# Nanobody design against a polyhydroxyalkanoic acid system protein

Target, polyhydroxyalkanoic acid system protein from Gammaproteobacteria: MSQISVERSHSLGLETARAKVGALAEKLTRDYGVECRWEGDTLQFSRTGVDGRIEVGEDKVRVDATLGFFFSALSSQIEHEIEKKLDKALQA

Starting nanobody, numbered sequentially along the chain: QVQLQESGGGLVQAGGSLRLSCAASGSIDDEYLWTWYRQAPGKQREWVATMIEDDLILYASSVEGRFTLSRDNAKNTVYLQMNSLKPEDTAVYYCNLLTRRGDYWGQGTQVTVSS

Computed backbone of the complex, before any changes:
């Protein structure tokens, strides 16, 4: 299994960052069938072959994901996509 | 054992279209990755698109919107429809199938896009 960790700083504040991560979660559910659930300020997400979380803070967002066998073969591509989507979501 | 055969490459003018095929011999498990890569002379192999288990398709940003990956289950074949081709798409295109039983590669098919 592969693990991905991505962290980004932001100046949005917790409430705004949480809302933007929530909007991203809705897109992931619609486009990729990912189940998402908030636990406090941490969004848990999962689908077959991918489990992870997005921790939202006042000035940082951190994504950690564990990839199953097949998704591990694409770990570089998935990490790159996570970085791109997170950068886009956190733009002020 | 699975063998992959690519076809459909050729010479086309910029703005044109080609459809690549990758036919698999033998049974394919439900869990798989079916990927197209490409490699231009003197460059590193580049990921193009992957189909994951018949229900999720990912594209490299350089081809998104122009290339479409699909599968014909009856023929055990994936297709890469390449539209709006650019000279930068010139490469040998390789088909790859990853299953729990093995990692299989085709021999490649040349795509050349002239200006």
């Amino acid at each position: 299994m592969s693990q991905i960790s991505v962290e980004r700083s932001h100046s949005l504040g917790l409430e705004t960052a949480r809302a933007k991560v929530g909007a991203l979660a809705e897109k992931l559910t619609r486009d990729y069938g990912v189940e998402c659930r908030w636990e406090g300020d941490t969004l848990q997400f999962s689908r077959t072959g991918v489990d992870g979380r997005i921790e939202v803070g006042e000035d940082k967002v951190r994504v950690d994901a564990t990839l199953g066998f097949f998704f591990s073969a694409l770990s570089s591509q998935i990490e790159h996509e996570i970085e791109k989507k997170l950068d886009k979501a956190l733009q002020a | 054992q699975v063998q992959l055969q690519e076809s459909g490459g050729g010479l086309v003018q910029a703005g044109g279209s080609l459809r690549l095929s990758c036919a698999a011999s033998g049974s394919i498990d439900d869990e798989y990755l079916w990927t197209w890569y490409r490699q231009a002379p003197g460059k590193q192999r580049e990921w193009v698109a992957t189909m994951i288990e018949d229900d999720l398709i990912l594209y490299a940003s350089s081809v998104e919107g122009r290339f479409t990956l699909s599968r014909d289950n009856a023929k055990n074949t994936v297709y890469l429809q390449m539209n709006s081709l650019k000279p930068e798409d010139t490469a040998v295109y390789y088909c790859n199938l990853l299953t729990r039983r093995g990692d299989y590669w085709g021999q490649g098919t040349q795509v050349t896009v002239s200006s």

All structures and binding outcomes here are computational estimates, and none has been measured.

## CDR contacts around target Phe70

The first design combines p.Leu33Ile in CDR1 with p.Thr50Ile in CDR2, and predicted affinity decreases. Binder Leu33 originally packs against target Phe70 and Leu74, and Thr50 against Leu74. The variant cannot be placed reliably, so contacts do not explain the loss. The starting sequence remains the current lead.

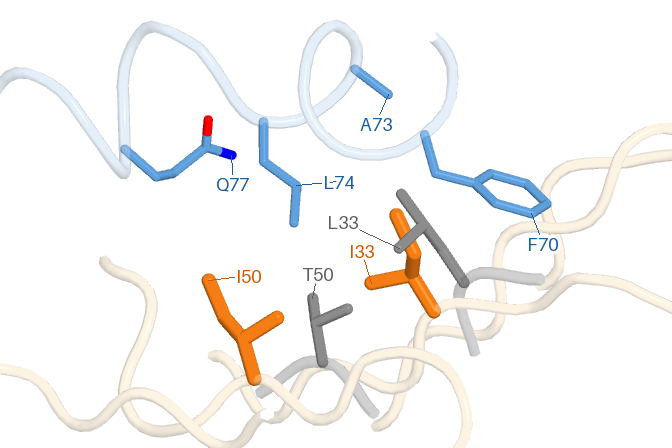
p.Leu33Ile and p.Thr50Ile beside target Phe70, Ala73, Leu74 and Gln77, with old side chains gray, new ones orange and target residues blue. The close-ups each come from a single predicted structure, whose polar contacts are dashed; the text counts only contacts that most of the models share.

With p.Glu31Ile in CDR1, the nanobody is predicted to bind more weakly. Glu31 rests against target Phe70. Isoleucine might seem a natural partner for that ring, but the binding geometry becomes uncertain, leaving the cause unclear. Glutamate stays.

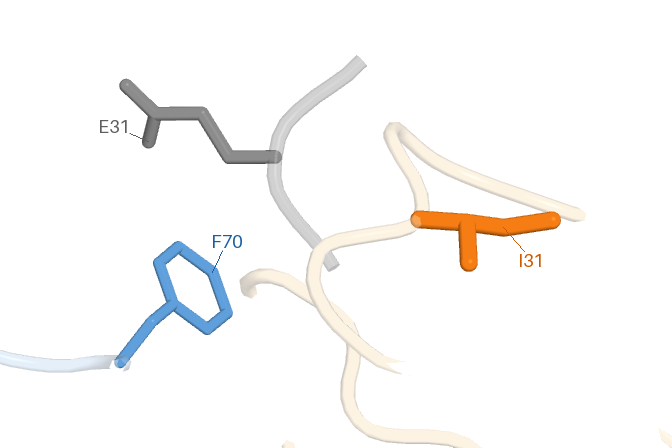
p.Glu31Ile beside target Phe70, with the variant overlaid on the earlier pose.

Pairing p.Tyr32Lys with p.Leu56Phe gives a better predicted binder, which becomes the current lead. Binder position 32 only grazes target Phe70 with either residue. In CDR2, Phe56 keeps leucine's contacts with target Tyr32 and Phe71 and also reaches Arg47. Elsewhere, binder Glu53 meets Phe70 and Ser61 hydrogen-bonds to target Lys84, while Leu33 leaves Leu74. Aromatic packing plausibly helps, though neither mutation is tested alone.

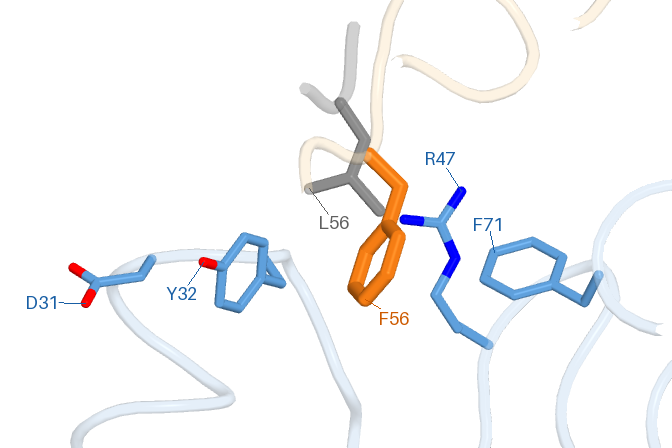
p.Leu56Phe among target Asp31, Tyr32, Arg47 and Phe71.

For p.Leu33Gly with p.Leu98Gly in CDR3, the predicted effect is strongly negative, and the pair is dropped. Both leucines lie against target Phe70, and without them no dependable pose emerges. Glycine removes their nonpolar surface and may also loosen the loops.

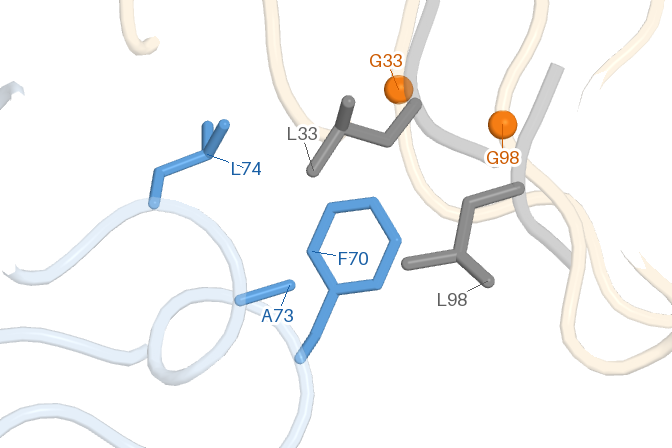
p.Leu33Gly and p.Leu98Gly near target Phe70, Ala73 and Leu74.

The next design carries p.Glu53Leu and p.Asp103Asn. Predicted affinity increases, and both enter the current lead. CDR2 position 53 still touches target Phe70, now with a nonpolar side chain, and binder framework residue Trp47 gains contact with Leu74. CDR3 position 103 has no lasting contact in either form. Leucine probably suits the ring better than a carboxylate, but the change at 103 could also contribute.

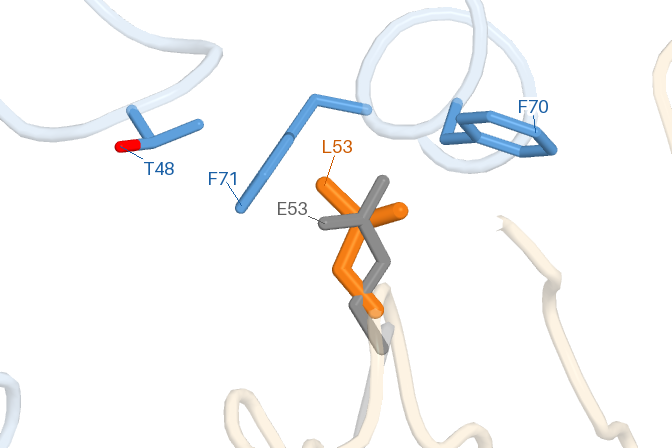
p.Glu53Leu beside target Thr48, Phe70 and Phe71.

## CDR2 facing target Leu74 and Tyr32

Combining p.Thr50Leu and p.Ile57Thr makes a much poorer predicted binder, and neither is kept. Position 50 still meets target Leu74, and position 57 still only brushes target Tyr32. However, binder Trp47 loses Leu74 and Arg100 loses Phe70, suggesting that the larger leucine may displace the surrounding interface.

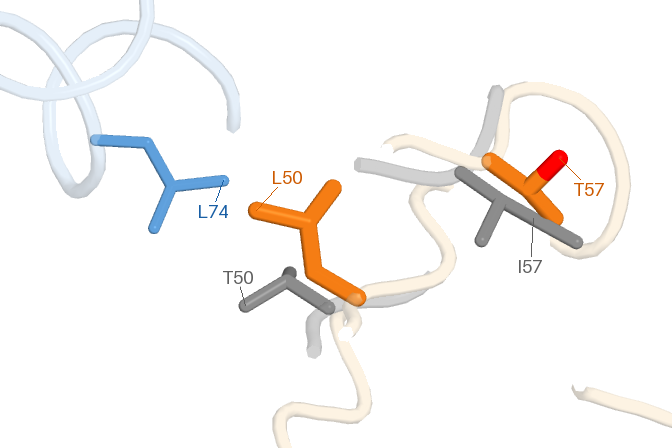
p.Thr50Leu and p.Ile57Thr with target Leu74.

With p.Thr50Val and p.Phe56Trp, predicted affinity decreases sharply, so the current lead stands. Val50 retains target Leu74. Trp56 touches target Tyr32, Phe71 and Arg47, the last of which Phe56 no longer reaches in the current lead. Meanwhile, binder Trp47 loses Leu74 and Ile52 loses Phe70. Valine is about threonine's size, so the bulky indole is a suspect, although the effects cannot be separated.

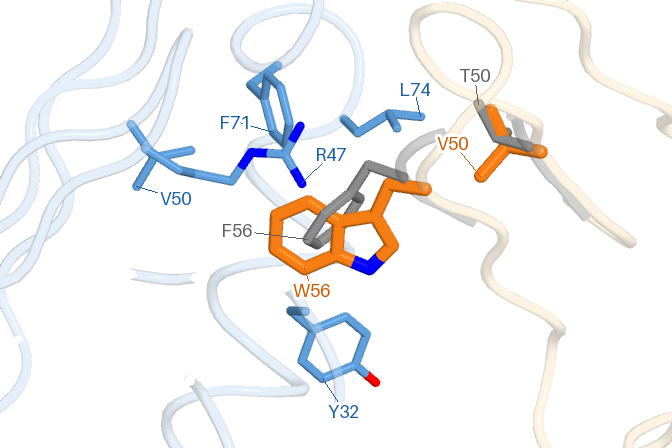
p.Phe56Trp and p.Thr50Val with target Tyr32, Arg47, Val50, Phe71 and Leu74.

On its own, p.Thr50Trp is predicted to bind far more weakly and is discarded. Tryptophan reaches beyond target Leu74 to Gln77 and Ile78, but binder Leu33 loses Phe70 and Trp47 loses Leu74. The large ring seems to gain its contacts at its neighbours' expense.

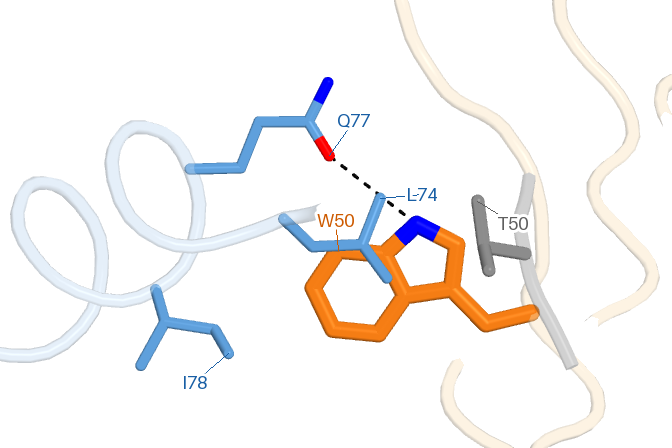
p.Thr50Trp against target Leu74, Gln77 and Ile78.

## The backbone of target Phe70

The design with p.Leu33Asn is predicted to bind more tightly and becomes the current lead. Asparagine preserves leucine's packing against target Phe70 and adds a hydrogen bond to that residue's backbone. Its amide probably donates to the carbonyl oxygen, a polar foothold in an otherwise greasy patch.

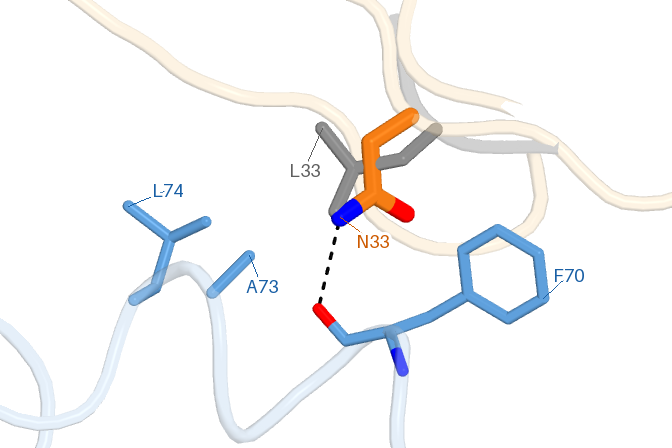
p.Leu33Asn beside target Phe70, Ala73 and Leu74.

At the same position, p.Asn33Asp has a strongly negative predicted effect, so Asn33 stays. Aspartate still packs against target Phe70, but the backbone hydrogen bond disappears. Binder Ser61 also loses its bond to Lys84, although Leu53 gains Phe71. Aspartate has nearly the same shape but is charged and cannot donate a hydrogen bond, which supports a role for the amide.

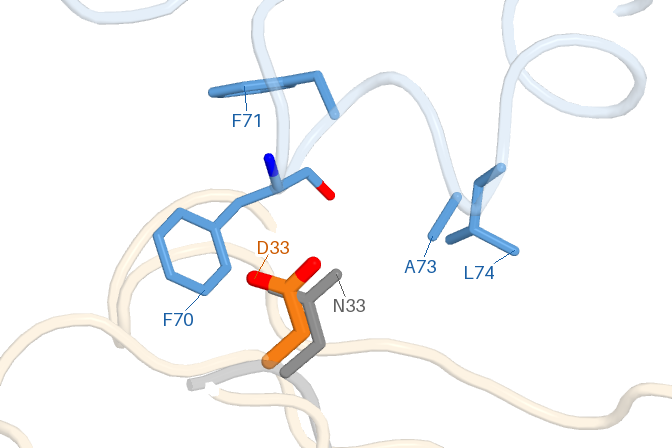
p.Asn33Asp near target Phe70, Phe71, Ala73 and Leu74.

## CDR2 over target Phe71 and Leu74

Predicted affinity is essentially unchanged by p.Ile52Ala, which is not adopted. Ile52 spans target Phe70, Phe71 and Leu74, whereas alanine touches only Phe71. Binder Leu58 picks up target Gln77 and Glu81, perhaps compensating for the lost packing.

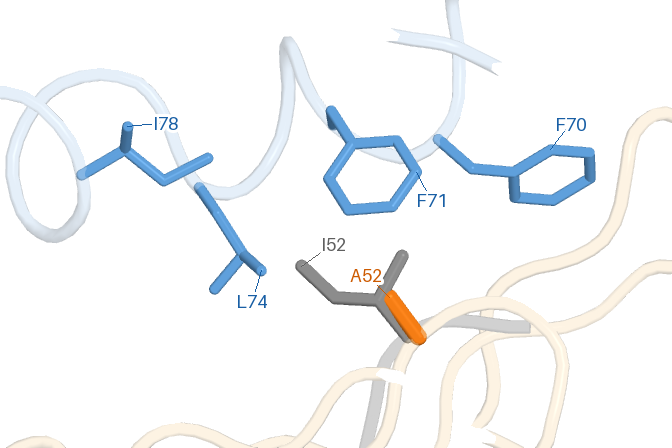
p.Ile52Ala with target Phe70, Phe71, Leu74 and Ile78.

With p.Thr50Ala, predicted affinity increases, and this design takes over as the current lead. Alanine still touches target Leu74. Binder Trp47 gives up Leu74, but Leu53 gains Phe71, Leu58 gains Gln77, and framework Glu64 forms a salt bridge with Lys84. A smaller residue may let the surfaces settle together, consistent with the losses in every design carrying Ile, Leu, Val or Trp here.

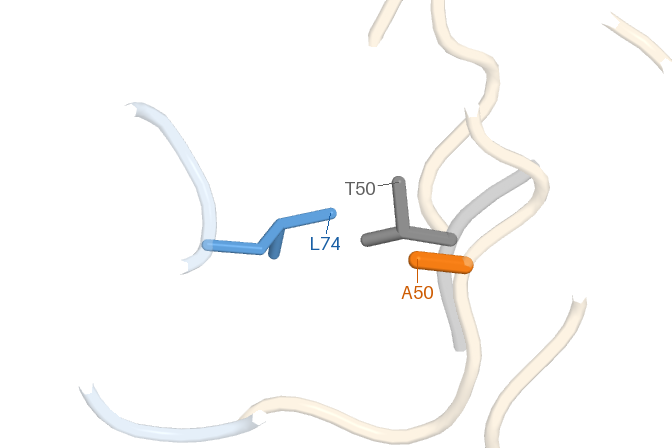
p.Thr50Ala facing target Leu74.

Together, p.Ile52Gln and p.Phe56Trp yield a far poorer predicted binder and are set aside. Gln52 keeps target Phe71 and Leu74 but exchanges packing on Phe70 for a hydrogen bond to its backbone. Trp56 again adds Arg47 to its contacts, while binder Leu58 loses Gln77. Both Trp56 designs fare badly, though each carries a second mutation.

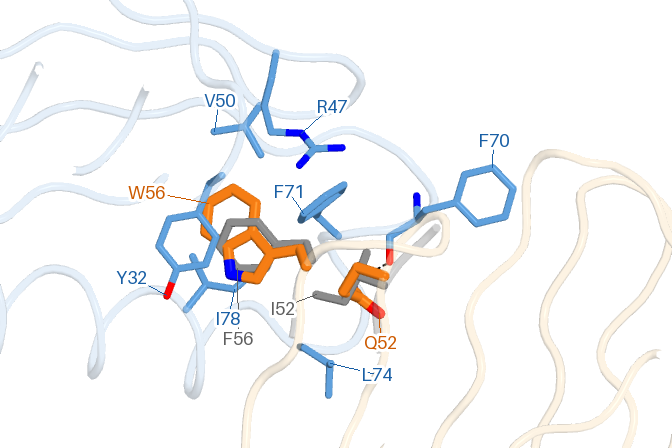
p.Ile52Gln and p.Phe56Trp among target Tyr32, Arg47, Val50, Phe70, Phe71, Leu74 and Ile78.

## Around the target's aromatic patch

Introducing p.Asn33Tyr lowers predicted affinity substantially, and asparagine is retained. Tyrosine spreads across target Phe70, Ala73 and Leu74 but makes no backbone hydrogen bond. Binder Trp47 regains Leu74, while Leu53 loses Phe71. Broader packing apparently cannot replace the compact amide.

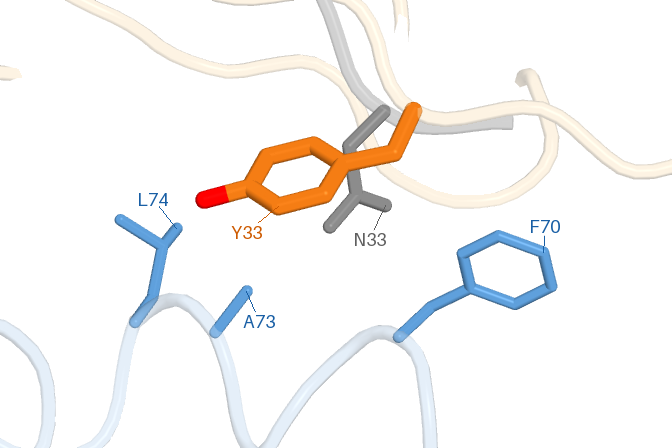
p.Asn33Tyr against target Phe70, Ala73 and Leu74.

In CDR3, p.Thr99Tyr has a neutral predicted effect and is not carried forward. Both side chains only skim target Phe69 and Phe70, so the added ring seems to find little to engage.

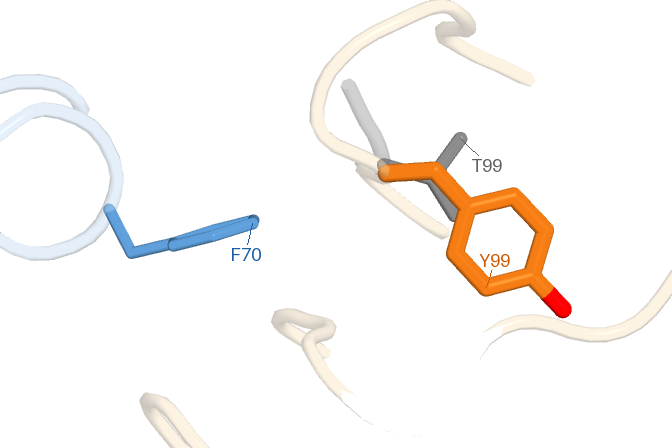
p.Thr99Tyr near target Phe70.

The design pairing p.Phe56Leu with p.Ile57Leu is predicted to bind more weakly, leaving the current lead in place. Leu56 still contacts target Tyr32 and Phe71, position 57 loses its faint touch on Tyr32, and binder Leu58 gains Glu81. The result fits a preference for phenylalanine at 56, but the second mutation prevents a firm assignment.

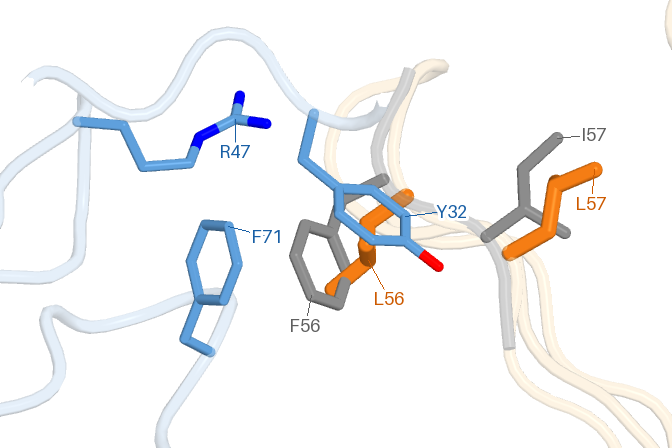
p.Phe56Leu and p.Ile57Leu with target Tyr32, Arg47 and Phe71.

## The whole interface

The best design overall carries p.Tyr32Lys, p.Leu33Asn, p.Thr50Ala, p.Glu53Leu, p.Leu56Phe and p.Asp103Asn. It is a far better predicted binder than the starting nanobody, with a confidently modelled interface.

Final sequence: QVQLQESGGGLVQAGGSLRLSCAASGSIDDEKNWTWYRQAPGKQREWVAAMILDDFILYASSVEGRFTLSRDNAKNTVYLQMNSLKPEDTAVYYCNLLTRRGNYWGQGTQVTVSS

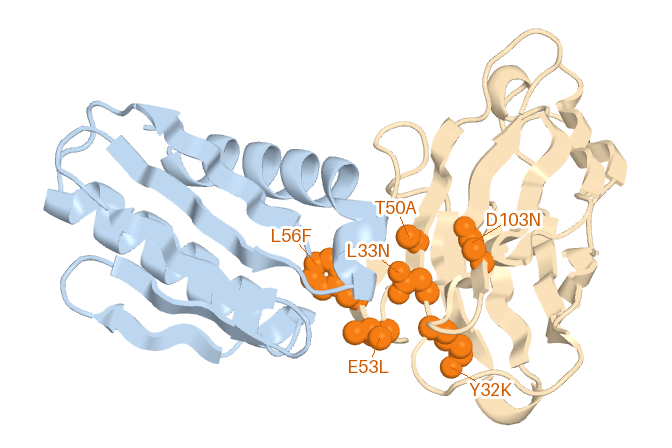
The final complex, with the target pale blue, the binder pale orange and side chains that differ from the start as orange spheres.

The predictions favor close packing around the target's helical Phe70, Phe71 and Leu74. The clearest preferences are binder Asn33, hydrogen-bonding to the Phe70 backbone, and a small Ala50 facing Leu74. Nonpolar Leu53 over Phe70 and Phe71, and aromatic Phe56 against target Tyr32 and Phe71, also appear favorable, though their evidence comes from paired mutations. Ile52 packs centrally, but alanine is tolerated there.

Around this core, binder Glu31, Leu98 and Arg100 cover the Phe69–Phe70 patch, and Trp47 and Leu58 rest on Gln77. Acidic binder residues Asp55 and Glu64 form salt bridges with target Arg47 and Lys84, respectively.

The predictions argue against aspartate or tyrosine at binder position 33, bulk at 50 and isoleucine at 31. Less directly, they discourage tryptophan at 56 and paired glycines at 33 and 98. Larger side chains often touch more of this target yet lower predicted affinity, so the favored residues are those that fit while leaving their neighbours' contacts largely intact.